Designing an antibody against a bacterial MoaD-related domain

An arginine on a beta strand marks this site on a bacterial molybdopterin cofactor biosynthesis MoaD-related C-terminal domain-containing protein. Around it lie a glutamate, a phenylalanine and a helix bearing hydrophobic side chains.

Target sequence: MKRLELRNVPAKLIRGYLVSEFGGGEQPDGSVEGEGWVVRFEDGEPVRFGPHTVVPVLFVEIEGSEAGRATAFVIRRSLRGGG

Starting antibody Fv: VH: EVQLVESGGGLVQPGGSLRLSCAASGYTFLAYRMNWVRQAPGKGLEWVGWIDPATGGTTYAADFKRRFTFSLDTSKSTAYLQMNSLRAEDTAVYYCAKALFPYIISNPAMDVWGQGTLVTVSS VL: DIQMTQSPSSLSASVGDRVTITCSASQDIDLWINWYQQKPGKAPKVLIYFNLFLQSGVPSRFSGSGSGTDFTLTISSLQPEDFATYYCQQTDSSSRTFGQGTKVEIK

Folding the sequences together gives this model.
């Protein structure tokens, strides 16, 4: 199981990409499952960028025989304009 | 243009101390972890650690944990590497390197490196 | 710490050759490997990250393959500017270990 820490990326955005672009089906608990992979989401403690800016933290847990490819997809889609 | 410039290298005696600087420009300093990597003459790359400018959190490779300290001056977009109790084995070119991804702090590559600064520890 | 073993330590090749460099991890690192190129007197340059992604501006003759413990960097047709030292790096653990490097020299 791999655990990613993403900042300023909402779970609904990643969930949407997994469903629309990676063959996933959203589950009642908010996880997304596909052929050989499961992605789960957990909110973390926000990170402060100085006195007026707070950035949400999202943990993304990925498992299954295809977890590596699902992880690569999540990493790529969580980029905001490249990098 | 994203740019990193190391400075502060030089000749120091064993047991001495030295502070390296890494001045960053051309990107949002707080959004990316800053890595330190060294390379002894004629040898390979060795990861020293990183600092998260947003939180001040640090991770050190085990061999450096007690003797090396990372810090920041965010108002100057500058990272520092304080080296204490230096040994001959610490002789190397020291690089700072920006993590590739903003906001993805797990497992980033390093896409922009400084030119390096040479530290020589010799009597 | 995860150890990364690169091979060969050096090789000689001609322009146009297909070159392969391998890197073996001491434990399963899935796809958490990067590849860097370093020319003499210069800082390293990332070529491939997370095994699957070619960095912007890197020619398509470079590719990464493998998973788990065994990984390969391939240069499909060696060019004069590709004579350099190449490093793999694992990022599956907090130690973020490099391989020892592979020097590619002109034959």
């Amino acid at each position: 199981m791999k655990r990613l820490e993403l900042r300023n990326v909402p779970a609904k955005l990643i969930r949407g990409y997994l469903v629309s672009e990676f063959g996933g089906g959203e589950q009642p608990d908010g996880s997304v499952e596909g052929e050989g992979w499961v992605v789960r989401f957990e909110d973390g403690e926000p990170v402060r960028f100085g006195p007026h800016t707070v950035v949400p933290v999202l943990f993304v847990e990925i498992e299954g025989s295809e977890a590596g490819r699902a992880t690569a997809f999540v990493i790529r889609r969580s980029l905001r304009g490249g990098g | 243009e994203v740019q990193l410039v190391e400075s502060g290298g030089g000749l120091v005696q064993p047991g001495g101390s030295l502070r390296l600087s890494c001045a960053a420009s051309g990107y949002t300093f707080l959004a990316y972890r800053m890595n330190w990597v060294r390379q002894a003459p004629g040898k390979g790359l060795e990861w020293v650690g990183w600092i998260d400018p947003a939180t001040g959190g640090t991770t050190y490779a085990a061999d450096f944990k007690r003797r090396f300290t990372f810090s920041l001056d965010t108002s100057k977009s500058t990272a520092y590497l304080q080296m204490n109790s230096l040994r001959a084995e610490d002789t190397a070119v020291y690089y700072c390197a920006k993590a590739l991804f903003p906001y993805i702090i797990s497992n980033p590559a390093m896409d922009v490196w400084g030119q390096g600064t040479l530290v020589t520890v010799s009597s | 710490d995860i150890q990364m073993t690169q091979s060969p330590s050096s090789l000689s090749a001609s322009v146009g050759d297909r070159v392969t460099i391998t890197c073996s991890a001491s434990q399963d690192i899935d796809l958490w490997i990067n590849w860097y190129q370093q020319k003499p007197g210069k800082a390293p340059k990332v070529l491939i990250y997370f095994n699957l992604f070619l960095q912007s501006g890197v020619p398509s003759r470079f590719s990464g393959s493998g998973s788990g413990t065994d990984f390969t960097l391939t240069i499909s047709s060696l060019q004069p500017e590709d004579f350099a030292t190449y490093y793999c790096q694992q990022t599956d653990s907090s130690s973020r270990t490099f391989g020892q490097g592979t020097k590619v020299e002109i034959k």

Every structure and outcome here is a computer prediction, and none is measured. H: and L: mark the antibody's heavy and light chains, each numbered sequentially, and residues without a prefix belong to the target. Each candidate is compared with the parent, the best design so far.

1. With leucine in place of H:Ile105 in CDR-H3, is the binder predicted to become less sticky? Yes, less sticky. Isoleucine forms a backbone hydrogen bond with Glu5 and rests against Glu5 and Arg7. Leucine keeps the bond but loses Arg7, while H:Ile104 leaves Ser78 and Leu79, and H:Ser106 loses its bond to the Glu5 backbone. Isoleucine's branch at the beta carbon may help keep this stretch extended. The parent stays.

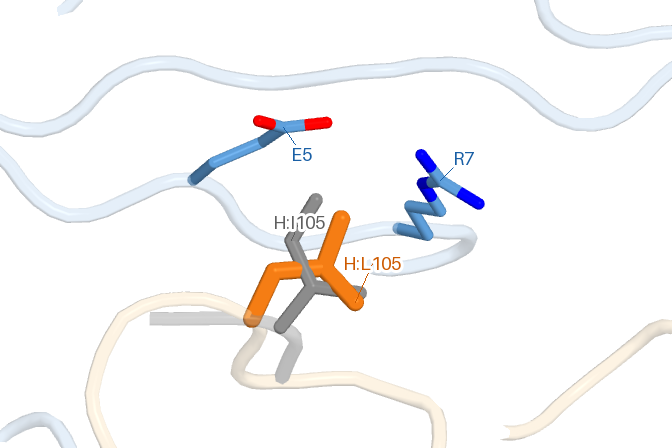
Leucine in place of H:Ile105 near Glu5 and Arg7, with the old side chain gray, the new one orange and target residues blue. Here and below, any dashes link polar atoms that lie close in one sampled model; only those that persist from model to model count as bonds in the text.

2. Assume lysine in place of H:Ile105. Is binding predicted to drop? Yes, steeply. The candidate cannot be placed reliably on the target, so its contacts are unknown. Lysine lacks the beta branch and might bring positive charge close to Arg7. Isoleucine stays.

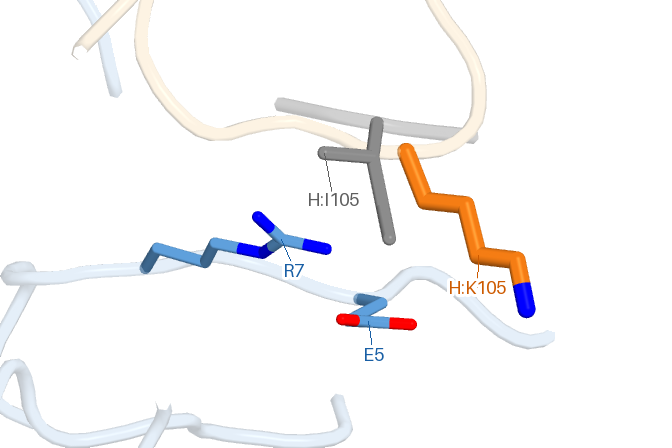
Lysine in place of H:Ile105, with Glu5 and Arg7.

3. Is glycine in place of H:Ala54 in CDR-H2 likely to hurt the interaction? Yes, it is predicted to hurt. Alanine's methyl group meets the Phe49 ring, whereas the glycine candidate has no dependable modelled position. Removing the methyl may both cost that contact and loosen the loop. The edit is dropped.

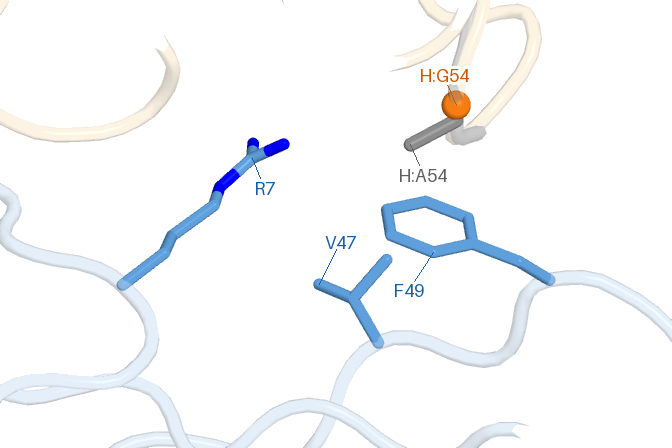
Glycine in place of H:Ala54, with Arg7, Val47 and Phe49.

4. Does serine in place of H:Phe101 in CDR-H3 make the modelled binder less sticky? No, stickier. Phenylalanine lies against Leu79, which serine only grazes, but H:Tyr103 gains contact with Val9. Shedding the bulky ring may let the loop settle better. This candidate becomes the parent.

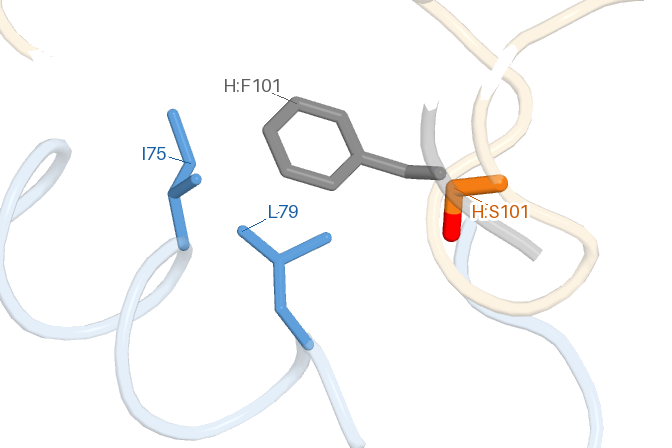
Serine in place of H:Phe101, with Ile75 and Leu79.

5. Suppose aspartate in place of H:Thr55 in CDR-H2. Is binding predicted to fall? Yes, it falls. Threonine touches Val47, but aspartate finds no lasting partner, and H:Ala31 loses Phe49. A carboxylate probably suits the nonpolar valine less well than threonine's methyl does. Threonine stays.

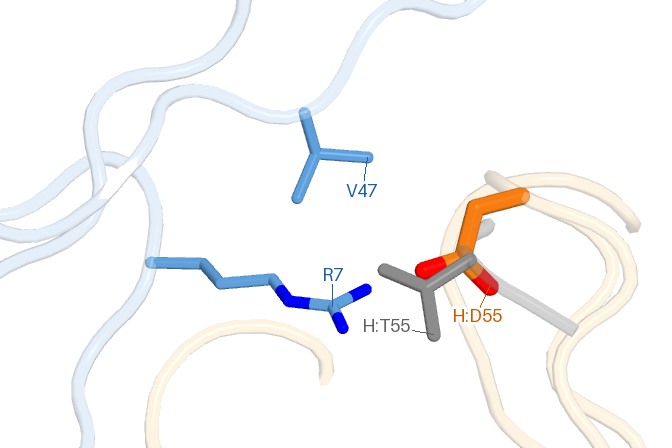
Aspartate in place of H:Thr55, with Arg7 and Val47.

6. Are arginine in place of H:Pro102 in CDR-H3 and asparagine in place of L:Asp30 in CDR-L1 likely to hurt? No, together they are predicted to help. Proline brushes Arg7, and arginine brushes both Arg7 and Phe49. L:30 touches Lys2 before and after, while L:Tyr49 loses Leu79. These contacts do not explain the gain, and neither edit can take sole credit. Both carry forward.

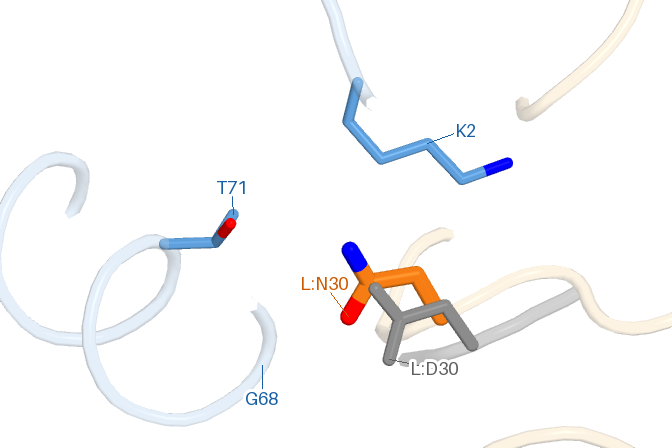
Asparagine in place of L:Asp30, with Lys2, Gly68 and Thr71.

7. With leucine in place of H:Pro108 in CDR-H3, is the binder expected to be less sticky? No, it becomes stickier. Proline has no steady partner, whereas leucine reaches lightly to Ile75 and Leu79 on the helix. L:Tyr49 regains Leu79, and L:Phe50 picks up Thr71 and Ala72. The longer nonpolar side chain may help seat the helix against both chains. Leucine joins the parent.

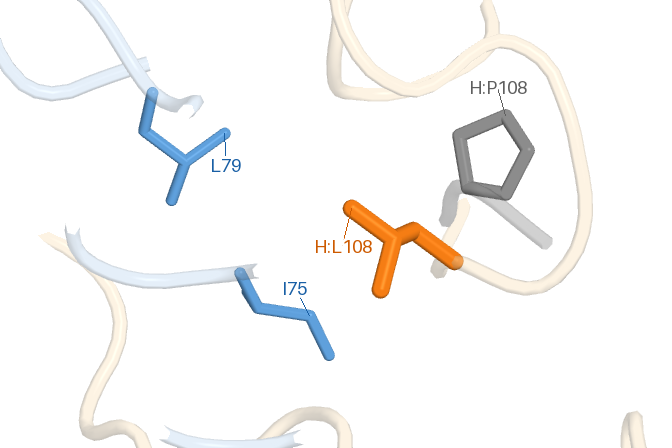
Leucine in place of H:Pro108, with Ile75 and Leu79.

8. Assume valine in place of H:Ile105. Is binding predicted to drop? No, it stays about level. Valine preserves the backbone bond to Glu5 and the contacts with Glu5 and Arg7, and H:Tyr103 adds Gly82. Valine shares isoleucine's beta branch, unlike leucine and lysine, which suggests that shape matters here. The parent is unchanged.

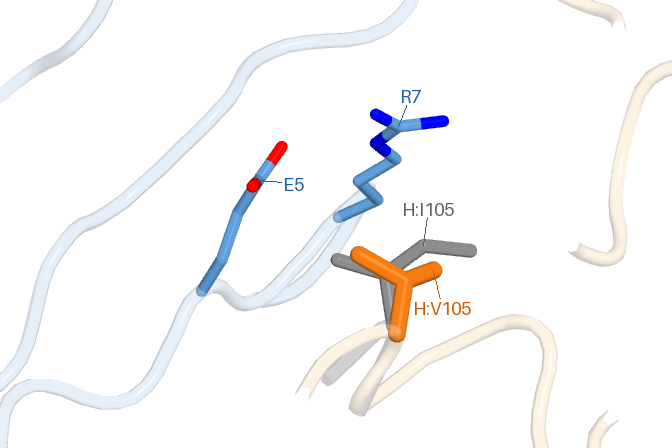
Valine in place of H:Ile105, with Glu5 and Arg7.

9. Are aspartate in place of H:Thr55, isoleucine in place of L:Leu31 and leucine in place of L:Phe50 likely to hurt? Yes, the predicted harm is large. Aspartate again gives up Val47, and H:Ala31 loses Phe49. In CDR-L1, isoleucine trades Gly68 for Thr71 and Ala72. In CDR-L2, leucine keeps Ile75 but loses Thr71 and Ala72, perhaps lacking the ring's breadth. Aspartate was unfavorable alone, but the light-chain edits' shares are unknown. None is kept.

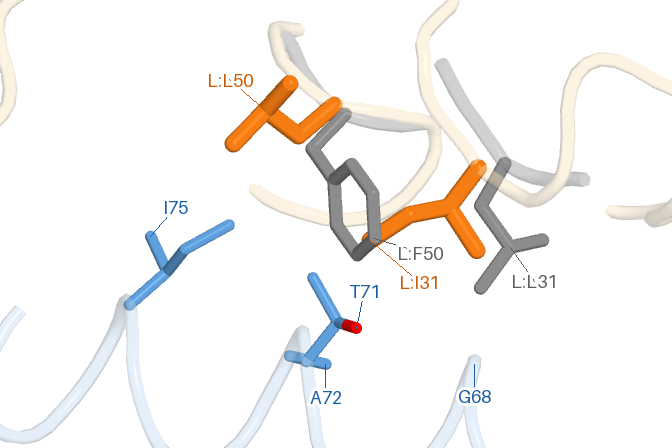
Leucine in place of L:Phe50 and isoleucine in place of L:Leu31, with Gly68, Thr71, Ala72 and Ile75.

10. Does arginine in place of H:Asp52 in CDR-H2 make the modelled binder less sticky? Yes, far less. Aspartate forms a salt bridge with Arg7, despite lying near the like-charged Glu5. The candidate's placement is uncertain, but reversing the charge presumably turns attraction to Arg7 into repulsion. Aspartate stays.

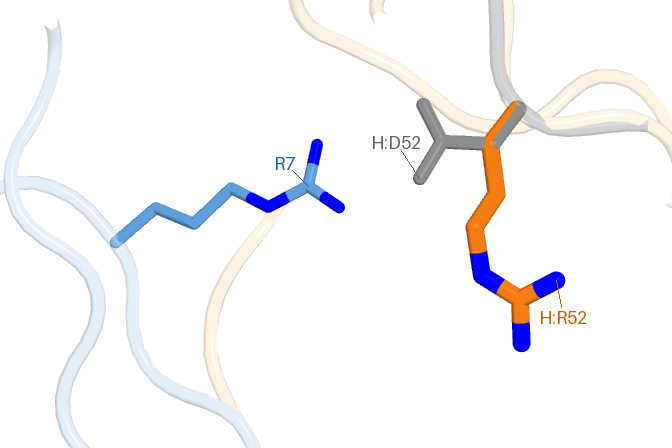
Arginine in place of H:Asp52 near Arg7, with the candidate laid onto the parent's pose.

11. Take valine in place of H:Ile105, proline in place of H:Asn107 and aspartate in place of L:Asn30. Is binding predicted to drop? No, it rises. Valine holds isoleucine's contacts, proline gives up asparagine's faint ones with Lys2, Arg3 and Leu4, and L:30 skims Gly68 either way. H:Tyr103 gains Asn8, H:Ser106 gains Leu4 and H:Leu108 settles against Ile75. Meanwhile H:Arg33 loses a salt bridge with Glu5, and L:Trp32 leaves Thr71 and Ile75. Proline may stiffen CDR-H3 usefully, though only valine has been tried alone, with little effect. All three carry forward, restoring the original L:Asp30.

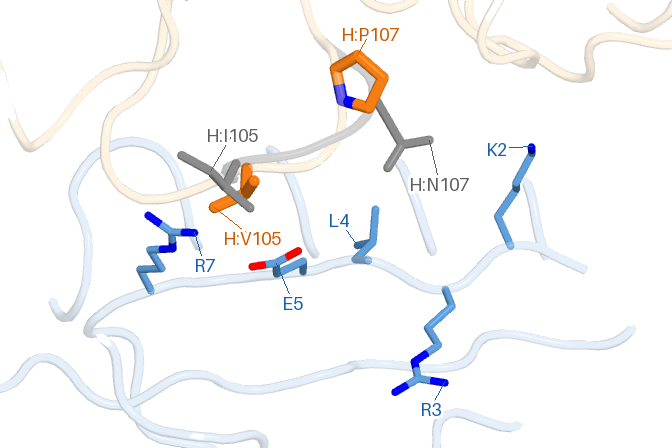
Valine in place of H:Ile105 and proline in place of H:Asn107, with Lys2, Arg3, Leu4, Glu5 and Arg7.

12. Are valine in place of H:Ala31, lysine in place of L:Trp32 and glutamate in place of L:Asp92 likely to hurt? Yes, severely, by prediction. Valine keeps alanine's contact with Phe49, and neither acid at L:92 in CDR-L3 has a steady partner. In CDR-L1, lysine loses tryptophan's hold on Leu4. H:Tyr103 also loses Arg80, although L:Asp30 gains a salt bridge with Lys2. Replacing a large ring with a charge beside Leu4 is a plausible cause, but it is not isolated. The parent stays.

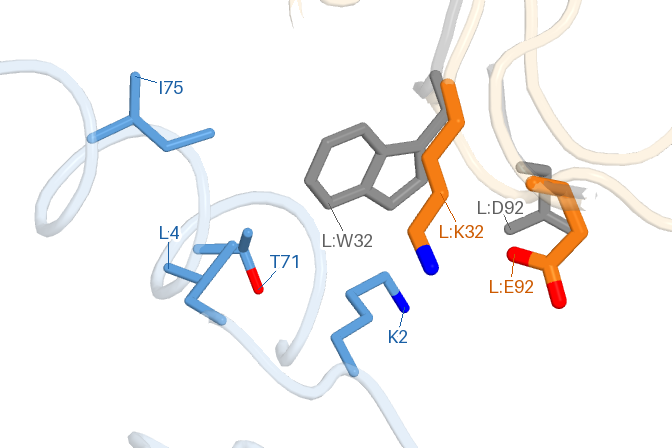
Lysine in place of L:Trp32 and glutamate in place of L:Asp92, with Lys2, Leu4, Thr71 and Ile75.

13. With leucine in place of H:Arg33 in CDR-H1 and threonine in place of L:Leu31, is the binder predicted to be less sticky? Yes, much less. Leucine removes a positive charge near Arg7 but makes no stable contact, and threonine loses Gly68. H:Ala31 also leaves Phe49, H:Tyr103 leaves Arg80 and H:Leu108 leaves Ile75. Either edit could be unsettling the wider fit, and both are dropped.

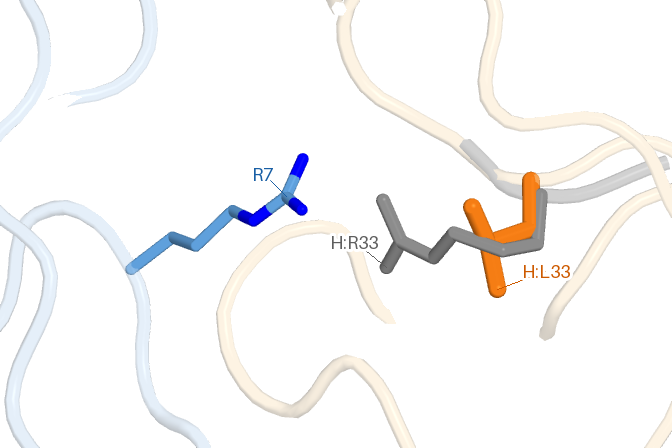
Leucine in place of H:Arg33, with Arg7.

14. Assume lysine in place of H:Leu30 in CDR-H1 and threonine in place of L:Asp30. Is binding predicted to drop? No, it holds roughly level. Lysine lies against Phe49 as leucine does, probably through its nonpolar stem, and adds a hydrogen bond to that residue's backbone. Threonine loses a faint touch on Gly68. Both positions may be tolerant, or the effects may cancel. Neither edit is kept.

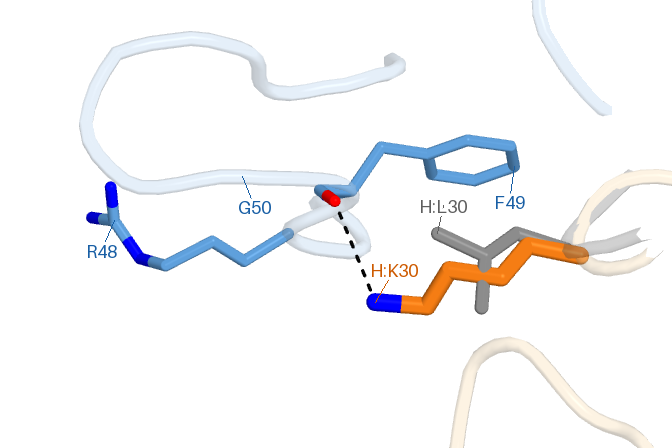
Lysine in place of H:Leu30, with Arg48, Phe49 and Gly50.

15. Is tyrosine in place of H:Ala31 in CDR-H1 likely to hurt? No, the predicted interaction stays about the same. Both residues touch Phe49, while H:Tyr103 loses Val9. There seems to be room for a ring but no net reward. Alanine stays.

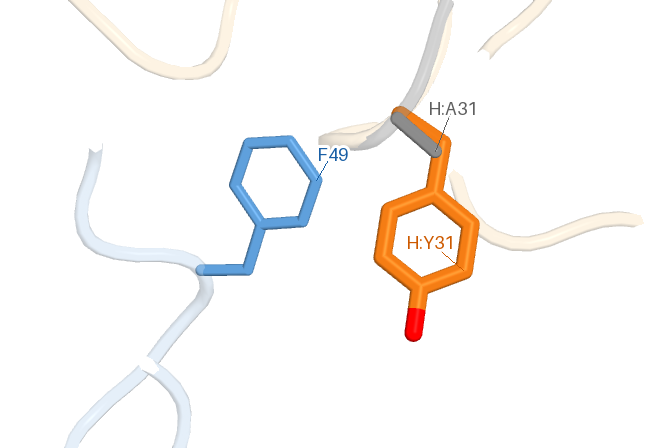
Tyrosine in place of H:Ala31, with Phe49.

The best design is candidate 11, with a confidently modelled interface and far better predicted binding than the start. Its net changes all lie in CDR-H3: H:Ser101, H:Arg102, H:Val105, H:Pro107 and H:Leu108.

Final sequence: VH: EVQLVESGGGLVQPGGSLRLSCAASGYTFLAYRMNWVRQAPGKGLEWVGWIDPATGGTTYAADFKRRFTFSLDTSKSTAYLQMNSLRAEDTAVYYCAKALSRYIVSPLAMDVWGQGTLVTVSS VL: DIQMTQSPSSLSASVGDRVTITCSASQDIDLWINWYQQKPGKAPKVLIYFNLFLQSGVPSRFSGSGSGTDFTLTISSLQPEDFATYYCQQTDSSSRTFGQGTKVEIK

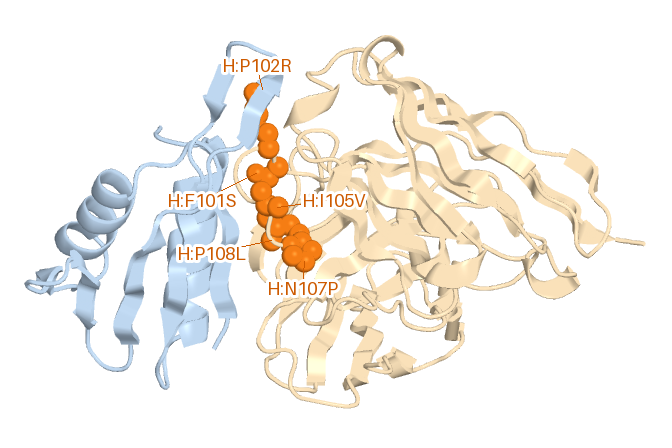
The final complex, with the target pale blue, the binder pale orange and side chains that differ from the start as orange spheres.

The predictions favor a CDR-H3 that pairs with the target's strand, through backbone bonds from H:Tyr103 to Arg7 and from beta-branched valine or isoleucine at H:105 to Glu5. They favor aspartate at H:52 facing Arg7, alanine at H:54 against Phe49, threonine at H:55 against Val47 and serine over phenylalanine at H:101. Around the helix, the best model uses nonpolar H:Ile104 and H:Leu108 and aromatic L:Phe50 and L:Phe53, with L:Trp32 covering nearby Leu4. The predictions argue against leucine or lysine at H:105, arginine at H:52, glycine at H:54 and aspartate at H:55. More tentatively, since their edits come only in groups, they favor leaving H:Arg33, L:Leu31, L:Trp32 and L:Phe50 alone.